Tuning a minibinder against a Dactylosporangium protein

The starting design is an 80-residue minibinder that lays its second and third helices across a helical face of its target, an HTH deoR-type domain-containing protein from Dactylosporangium. All structures and binding changes here are computed, not measured in the lab.

Target sequence: MATSLLPSVRHQRILELLAQREFVTITDIREATGASLATTQRDLASLARSGALTRLHGGATRPPAPRGETRLLAACLARGRHALDRHDITAVEDALHQALAACERLRRTSARR

Starting design: GEEEEAAFFEAAEEEDEEEALIALNKLRRALKDSGNLEEAWELLLEAFEQGISEDWFILFLEIFLDVLRELRKKKKKEDD

Folding the sequences together gives this model.
């Protein structure tokens, strides 16, 4: 209780580890979050249910593919960067609008906790 | 111990918020002072890669769009 971070903060830290490494152990997660083994197991179960990671024996790995909205957002940003390189300000603006729409959809799904 | 864990948690949360504000201000300056869209885009990408919350990222996107709209208005007036 007194040592626990909020679940959303713990989940963010776990996902940050997986952004840097393909696989993280339960020990890695406990060191990063300060959480007990039991809490870590529950966190992994929750994140796996939401599709944010794949639970493995002894740890977790990245999911096979990101959620569609996350991939769409990344694609919009890549398109906007390409448009910026071409100095196509209209295309940059279009990419930002598409990114905003994708991000708003991500917020909607994330806001469920 | 527990005091160290609590201090780490509080510092980490405060540091995350502070970093988001610093990144936002850098974005505003790149757009407002120089119109350096390339620098502003790099700041946007950094925020995305660092996992900034959707609420913060929407704010970054909206500010970028607002500035582009202002630049279009300014260019129109100069052409007239």
């Amino acid at each position: 209780m007194a040592t626990s971070l909020l679940p959303s903060v713990r989940h963010q830290r776990i996902l940050e580890l997986l952004a840097q490494r393909e696989f993280v152990t339960i020990t890695d997660i406990r060191e990063a979050t300060g959480a007990s083994l039991a809490t870590t197991q529950r966190d992994l179960a929750s994140l796996a249910r939401s599709g944010a990671l794949t639970r493995l024996h002894g740890g977790a790995t990245r999911p096979p593919a990101p959620r569609g909205e996350t991939r769409l957002l990344a694609a919009c940003l890549a398109r906007g960067r390409h448009a910026l390189d071409r100095h196509d300000i209209t295309a940059v603006e279009d990419a930002l609008h598409q990114a905003l729409a994708a991000c708003e959809r991500l917020r909607r799904t994330s806001a469920r906790r | 111990g527990e005091e160290e864990e609590a201090a780490f948690f509080e510092a980490a949360e405060e540091e995350d918020e502070e970093e988001a504000l610093i990144a936002l201000n850098k974005l505003r300056r790149a757009l407002k002072d120089s119109g350096n869209l390339e620098e502003a885009w790099e700041l946007l990408l950094e925020a995305f890669e660092q996992g900034i919350s959707e609420d913060w990222f929407i704010l970054f996107l909206e500010i970028f769009l607002d500035v582009l709209r202002e630049l279009r208005k300014k260019k129109k007036k100069e052409d007239d």

From the binder's second helix, Trp41, Leu44, Leu45 and Phe48 gather around target Leu77. From the third, Ile58, Leu61, Phe64, Leu65 and Leu68 follow a nonpolar strip formed by target Val92, Leu96, Ala99, Leu100 and Cys103. Binder Glu42, Asp55 and Arg72 add salt bridges to target Arg81, Arg107 and Glu93, respectively. Each trial alters the parent sequence, meaning the best design so far, and is compared with it. All substitutions are in the binder.

Trial 1. Glu38Arg reverses the charge of a second-helix residue that rests against target Leu84. Is the variant at least as good as the parent sequence? Prediction: yes, it roughly matches it. Arg38 keeps the leucine contact and forms a salt bridge with target Asp85. Such pairs often gain little when water competes for the charges, which may apply here. The parent sequence stays.

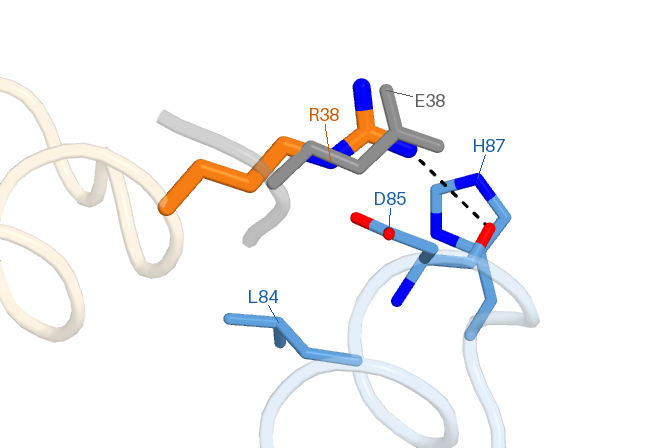
Glu38Arg beside target Leu84, Asp85 and His87, with the old side chain gray, the new one orange and target residues blue. In every panel, a dashed line is a polar contact in that particular model; a bond that most other predictions lack is treated as absent in the text.

Trial 2. Glu54Gln neutralizes a third-helix residue that touches target Cys103, Leu106 and Arg107. Does it reduce binding? Prediction: yes, it reduces it. Gln54 no longer reaches Cys103, the binder shifts, and binder Glu42 loses its salt bridge to target Arg81. The cost may lie in that wider rearrangement, though the contacts do not explain why glutamine causes it. Glu54 stays.

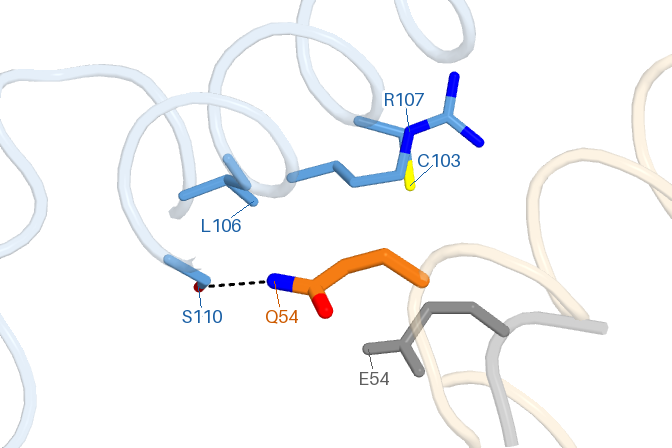
Glu54Gln with target Cys103, Leu106, Arg107 and Ser110.

Trial 3. Glu2Ser changes a first-helix residue with no lasting target contact, while Leu65His replaces a third-helix leucine lying against target Glu93, Leu96 and His97. Would the pair be a step backward? Prediction: yes, binding worsens. His65 hydrogen-bonds to Glu93 but loses His97, and Ser2 remains uninvolved. A polar ring on the nonpolar strip is the likelier culprit, although this trial cannot separate the two. Neither is kept.

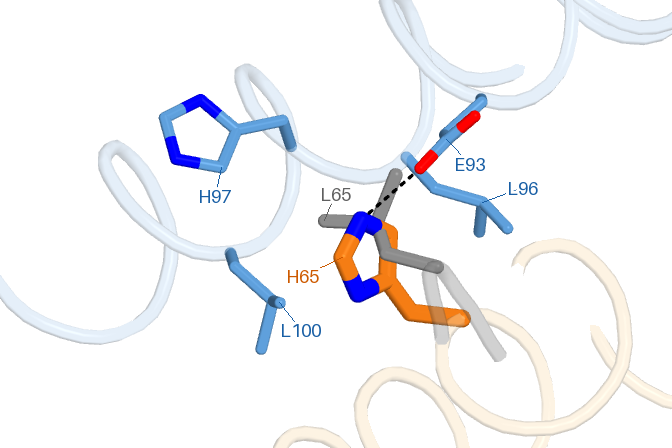
Leu65His with target Glu93, Leu96, His97 and Leu100.

Trial 4. Arg72, in the third helix, both leans on target Glu93 and pairs with its charge. Would Arg72Lys tighten or loosen the grip? Prediction: neither, most likely. Lys72 gives up the packing but retains the salt bridge, suggesting that either positive side chain can serve here. The parent sequence is unchanged.

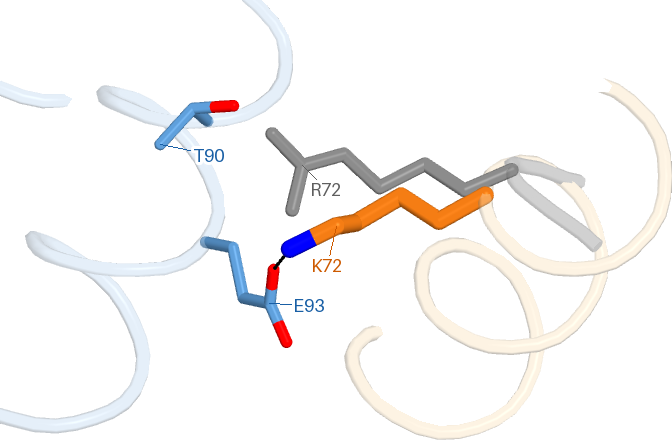
Arg72Lys near target Thr90 and Glu93, with the old binder overlaid on the new pose.

Trial 5. Glu54Ala cuts the glutamate beside target Cys103, Leu106 and Arg107 down to a methyl group. Where does the variant stand? Prediction: about level with the parent sequence, which is retained. Ala54 touches only Arg107, and binder Glu38 slips off target Leu84. Since alanine also lacks the charge and the Cys103 contact, neither loss alone seems to explain glutamine's poorer result.

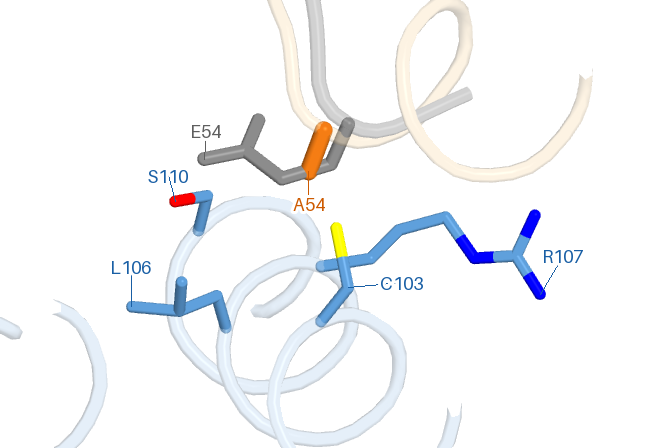
Glu54Ala with target Cys103, Leu106, Arg107 and Ser110.

Trial 6. Phe9Ala removes a first-helix ring with no stable target contact, and Leu37Met alters a second-helix neighbor of target Leu84. Do they do anything to binding? Prediction: not really, the pair is neutral. Met37 reaches target Ile89 as well as Leu84, while Ala9 stays out of the interface. Exchanging one nonpolar side chain for another probably changes little here. Neither is carried forward.

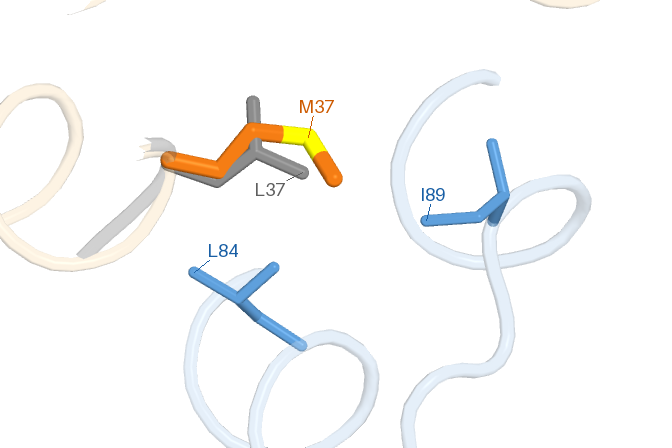
Leu37Met near target Leu84 and Ile89, with the old binder overlaid on the new pose.

Trial 7. Trp41Tyr replaces a second-helix ring that contacts target Leu77, Gly80, Arg81, Leu84, Val92 and Leu96 and hydrogen-bonds to the Leu77 backbone. Does it clear the bar set by the parent sequence? Prediction: yes, and surpasses it. Tyr41 keeps all of this except Val92 and adds a hydrogen bond to the Arg81 backbone, while binder Leu44 gains target Leu96. The smaller ring plausibly fits better over Gly80, which has no side chain to shield the backbone from the hydroxyl. Tyr41 joins the parent sequence.

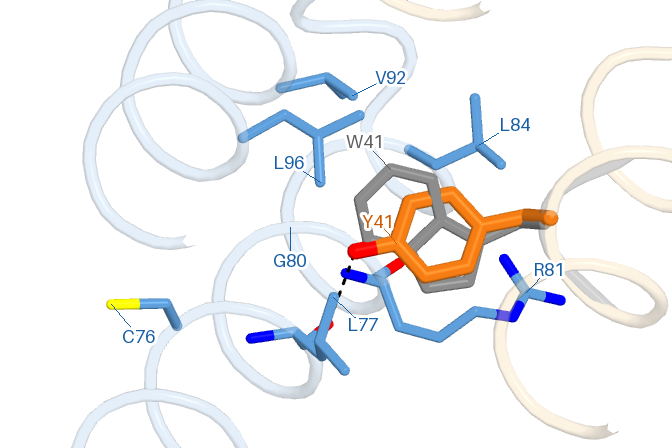
Trp41Tyr among target Leu77, Gly80, Arg81, Leu84, Val92 and Leu96.

Trial 8. In the current parent sequence, Lys75, late in the third helix, hydrogen-bonds to the backbone of target His87 in a loop. Does Lys75Arg reduce binding? Prediction: no, binding holds. Arg75 loses that bond and only grazes target Ile89, so this peripheral bond probably contributes little. Lys75 stays.

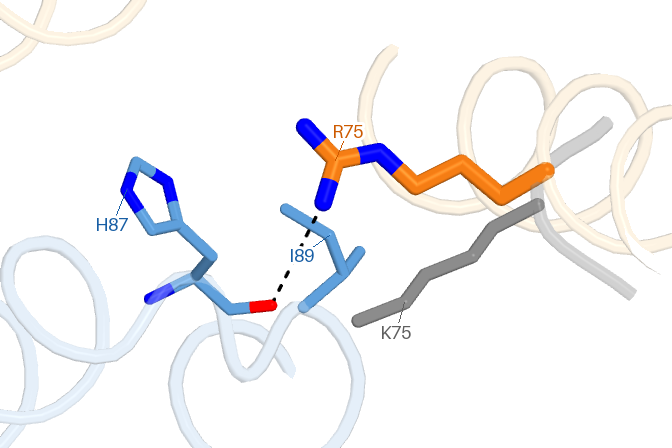
Lys75Arg beside target His87 and Ile89.

Trial 9. Ala30Leu alters a first-helix position outside the interface, Glu54Tyr replaces the glutamate against target Cys103, Leu106 and Arg107, and Arg72Lys changes the partner of target Glu93. Would these be a step backward? Prediction: no, a step forward. Tyr54 keeps its neighbors and adds target Ser110, and Lys72 holds the salt bridge while touching target Ile89. Leu30 makes no steady contact, and binder Tyr41 loses its packing against target Leu77. Since Arg72Lys was neutral earlier, tyrosine's broad ring is a plausible source of the gain, but it is not tested alone. All three are carried forward.

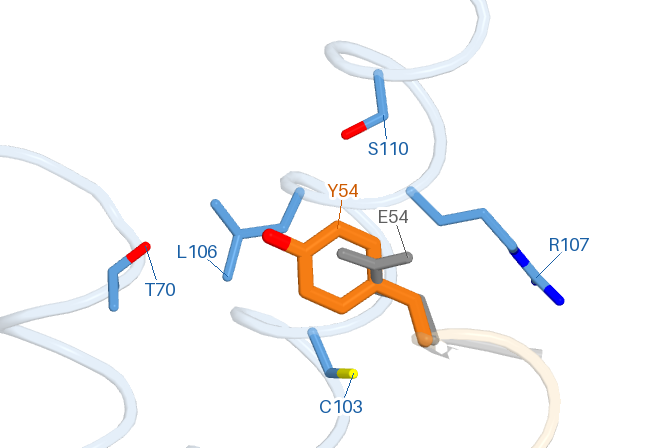
Glu54Tyr with target Thr70, Cys103, Leu106, Arg107 and Ser110.

Trial 10. Leu61, midway along the third helix, nestles against target Ala99 and Leu100. Would Leu61Tyr tighten or loosen the grip? Prediction: loosen it, by a wide margin. The variant cannot be placed reliably on the target, so its contacts are unknown. A bulky ring with a polar tip is probably too much for this nonpolar spot. Leu61 stays.

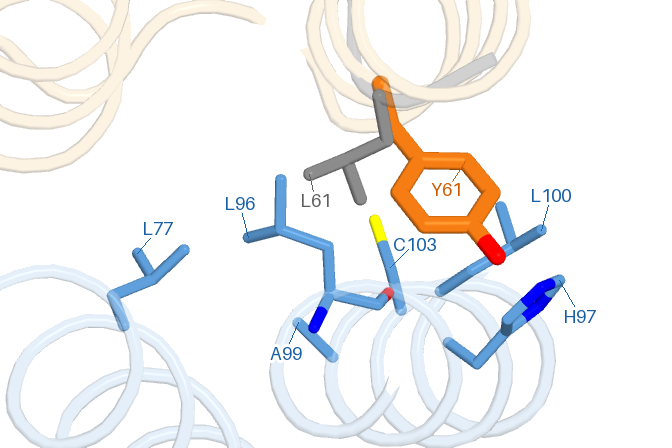
Leu61Tyr overlaid on the earlier design's pose, near target Leu77, Leu96, Ala99 and Leu100.

Trial 11. Glu38Trp replaces a negative charge close to target Asp85, and Leu65His again removes the leucine against target Glu93, Leu96 and His97. Where does this variant stand? Prediction: behind the parent sequence. Trp38 spreads over target Arg81, Leu84 and His87, while His65 hydrogen-bonds to Glu93 but leaves Leu96. Binder Leu68 trades target Ile89 for Leu96, and binder Arg69 meets Glu93. Both variants containing His65 fare worse, which casts suspicion on the histidine without isolating it. Neither substitution is kept.

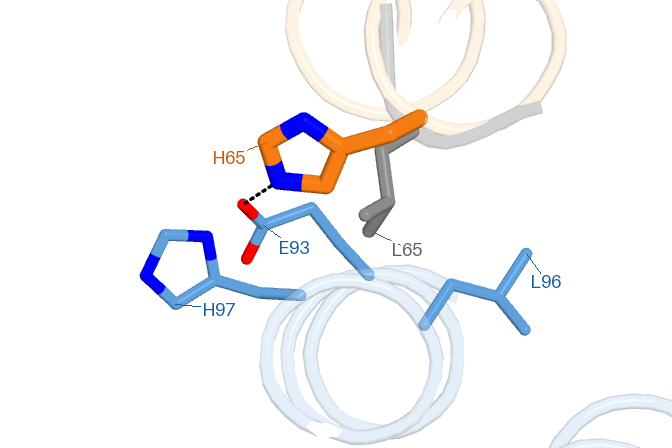
Leu65His near target Glu93, Leu96 and His97, with the old binder overlaid on the new pose.

Trial 12. Glu38Val removes the charge near target Asp85, while Leu44Arg and Phe64Asp put charges in place of two side chains touching target Leu96. Does the combination affect binding at all? Prediction: yes, it weakens it severely. No dependable bound arrangement emerges. Burying charges against a leucine means stripping away their water, a likely cause, though the blame cannot be divided among the three. All are dropped.

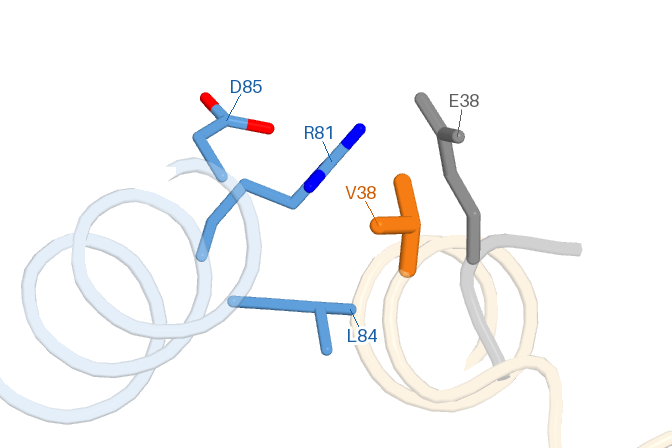
Glu38Val overlaid on the earlier design's pose, near target Arg81, Leu84 and Asp85.

Trial 13. In the third helix, Glu62Arg reverses a charge that lies on target Leu100 close to target Glu104, and Phe64Tyr adds a hydroxyl to the ring on target Leu96. Is the variant at least as good as the parent sequence? Prediction: yes, and better. Both positions keep their leucine contacts and Arg62 forms a salt bridge with Glu104, although binder Tyr54 loses target Ser110. Turning repulsion into attraction is a reasonable explanation, but Tyr64 may contribute too. Both enter the parent sequence.

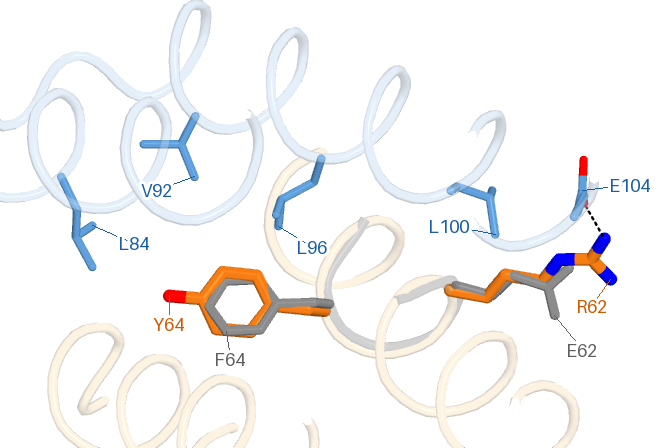
Glu62Arg and Phe64Tyr with target Leu96, Leu100 and Glu104.

Trial 14. Leu61Met changes the leucine on target Ala99 and Leu100, Arg62Lys shortens the partner of target Glu104, and Leu68Tyr enlarges a third-helix residue touching target Ile89, Val92 and Glu93. Do they reduce binding? Prediction: yes, they do. Met61 adds target Cys103 and Tyr68 keeps the same neighbors, but Lys62 lacks the salt bridge and binder Leu37 leaves target Leu84. Those losses may outweigh the added contact, though no single substitution can be blamed. None is kept.

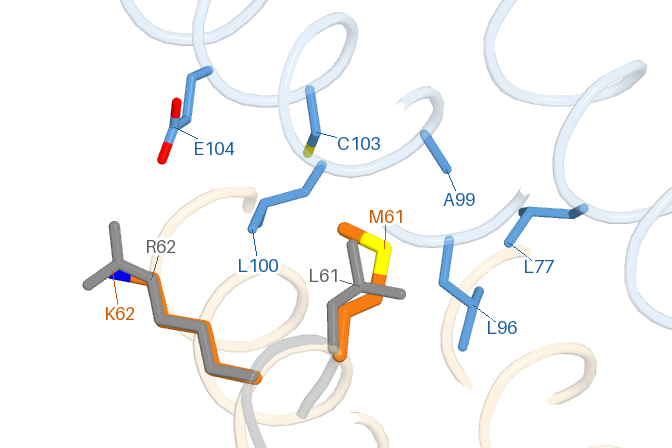
Leu61Met and Arg62Lys with target Ala99, Leu100, Cys103 and Glu104.

Trial 15. Tyr41Ser keeps a hydroxyl but removes the ring from a residue that touches target Leu77, Gly80, Arg81, Leu84 and Leu96 and bonds to the target's backbone. Would it be a step backward? Prediction: yes, binding worsens sharply. Ser41 merely brushes Arg81 and Leu84, and the backbone hydrogen bonds disappear. The ring seems necessary both to fill the space and to carry the hydroxyl within reach. Tyr41 stays.

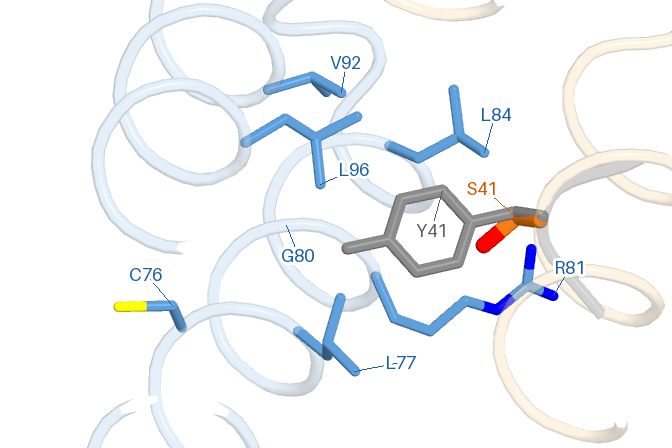
Tyr41Ser among target Leu77, Gly80, Arg81, Leu84 and Leu96.

Trial 16. Leu61Phe puts a ring at the position facing target Ala99 and Leu100, and Leu68Glu puts an acid at the one facing target Ile89, Val92 and Glu93. Would they tighten or loosen the grip? Prediction: loosen it greatly. The modelled complex is too uncertain to read contacts from. Phe61 may crowd the interface, as suspected for tyrosine, and Glu68 may repel Glu93 while giving up nonpolar contact. Both are discarded.

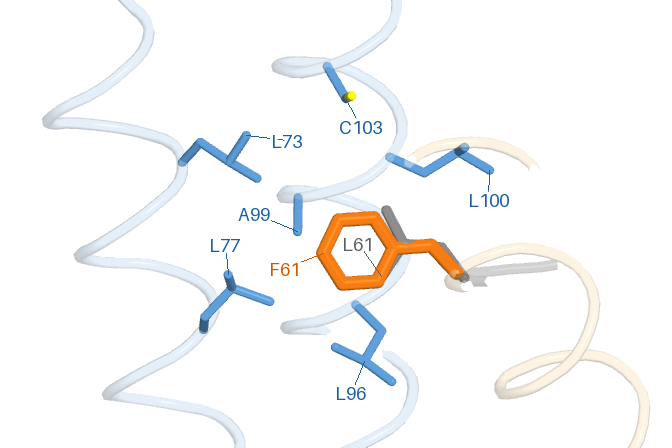
Leu61Phe overlaid on the earlier design's pose, near target Leu77, Ala99, Leu100 and Cys103.

The best design overall comes from trial 13 and carries Ala30Leu, Trp41Tyr, Glu54Tyr, Glu62Arg, Phe64Tyr and Arg72Lys. It is predicted to bind far better than the starting design, with a confidently modelled interface.

Final design: GEEEEAAFFEAAEEEDEEEALIALNKLRRLLKDSGNLEEAYELLLEAFEQGISYDWFILFLRIYLDVLRELKKKKKKEDD

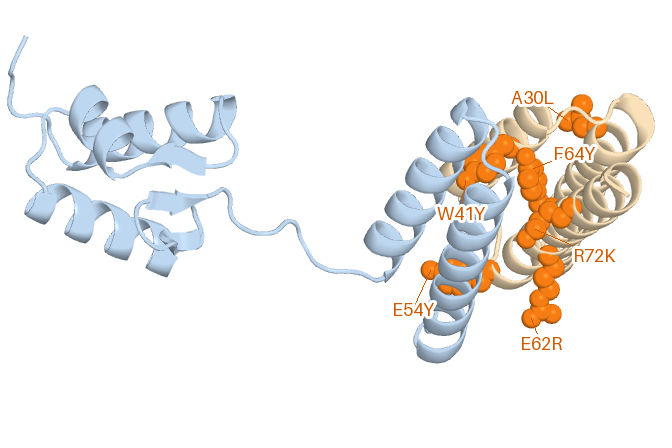
The final complex, with the target pale blue, the binder pale orange and side chains that differ from the start as orange spheres.

The predictions favor a binder that covers this target's leucine-rich face with well-fitted, largely nonpolar side chains. Binder position 41 gives the clearest lesson: tyrosine, lying over target Gly80 and bonding to the nearby backbone, beats tryptophan and far outdoes serine. At position 61, opposite target Ala99 and Leu100, leucine is preferred, and every variant replacing it falls behind. Binder Leu45, Phe48, Phe57 and Ile58 complete the modelled core but were never varied. The best design also keeps leucines at 65 and 68 and an aromatic ring at 64.

Around that core, the predictions favor complementary charges: binder Arg62 facing target Glu104, and lysine or arginine at 72 facing target Glu93, alongside the unchanged bridges from binder Glu42 and Asp55. Tyrosine appears to suit position 54, although its gain, like that of Arg62, comes only in combination. The substitutions tried at binder positions 37 and 75, and arginine at 38, make little predicted difference.

The predictions argue against a small residue at 41 or an aromatic ring at 61. Less directly, they also disfavor histidine at 65 and charges at 44, 64 or 68. An extra hydrogen bond or salt bridge does not by itself improve predicted binding, and seems most useful when the nonpolar fit around it is preserved.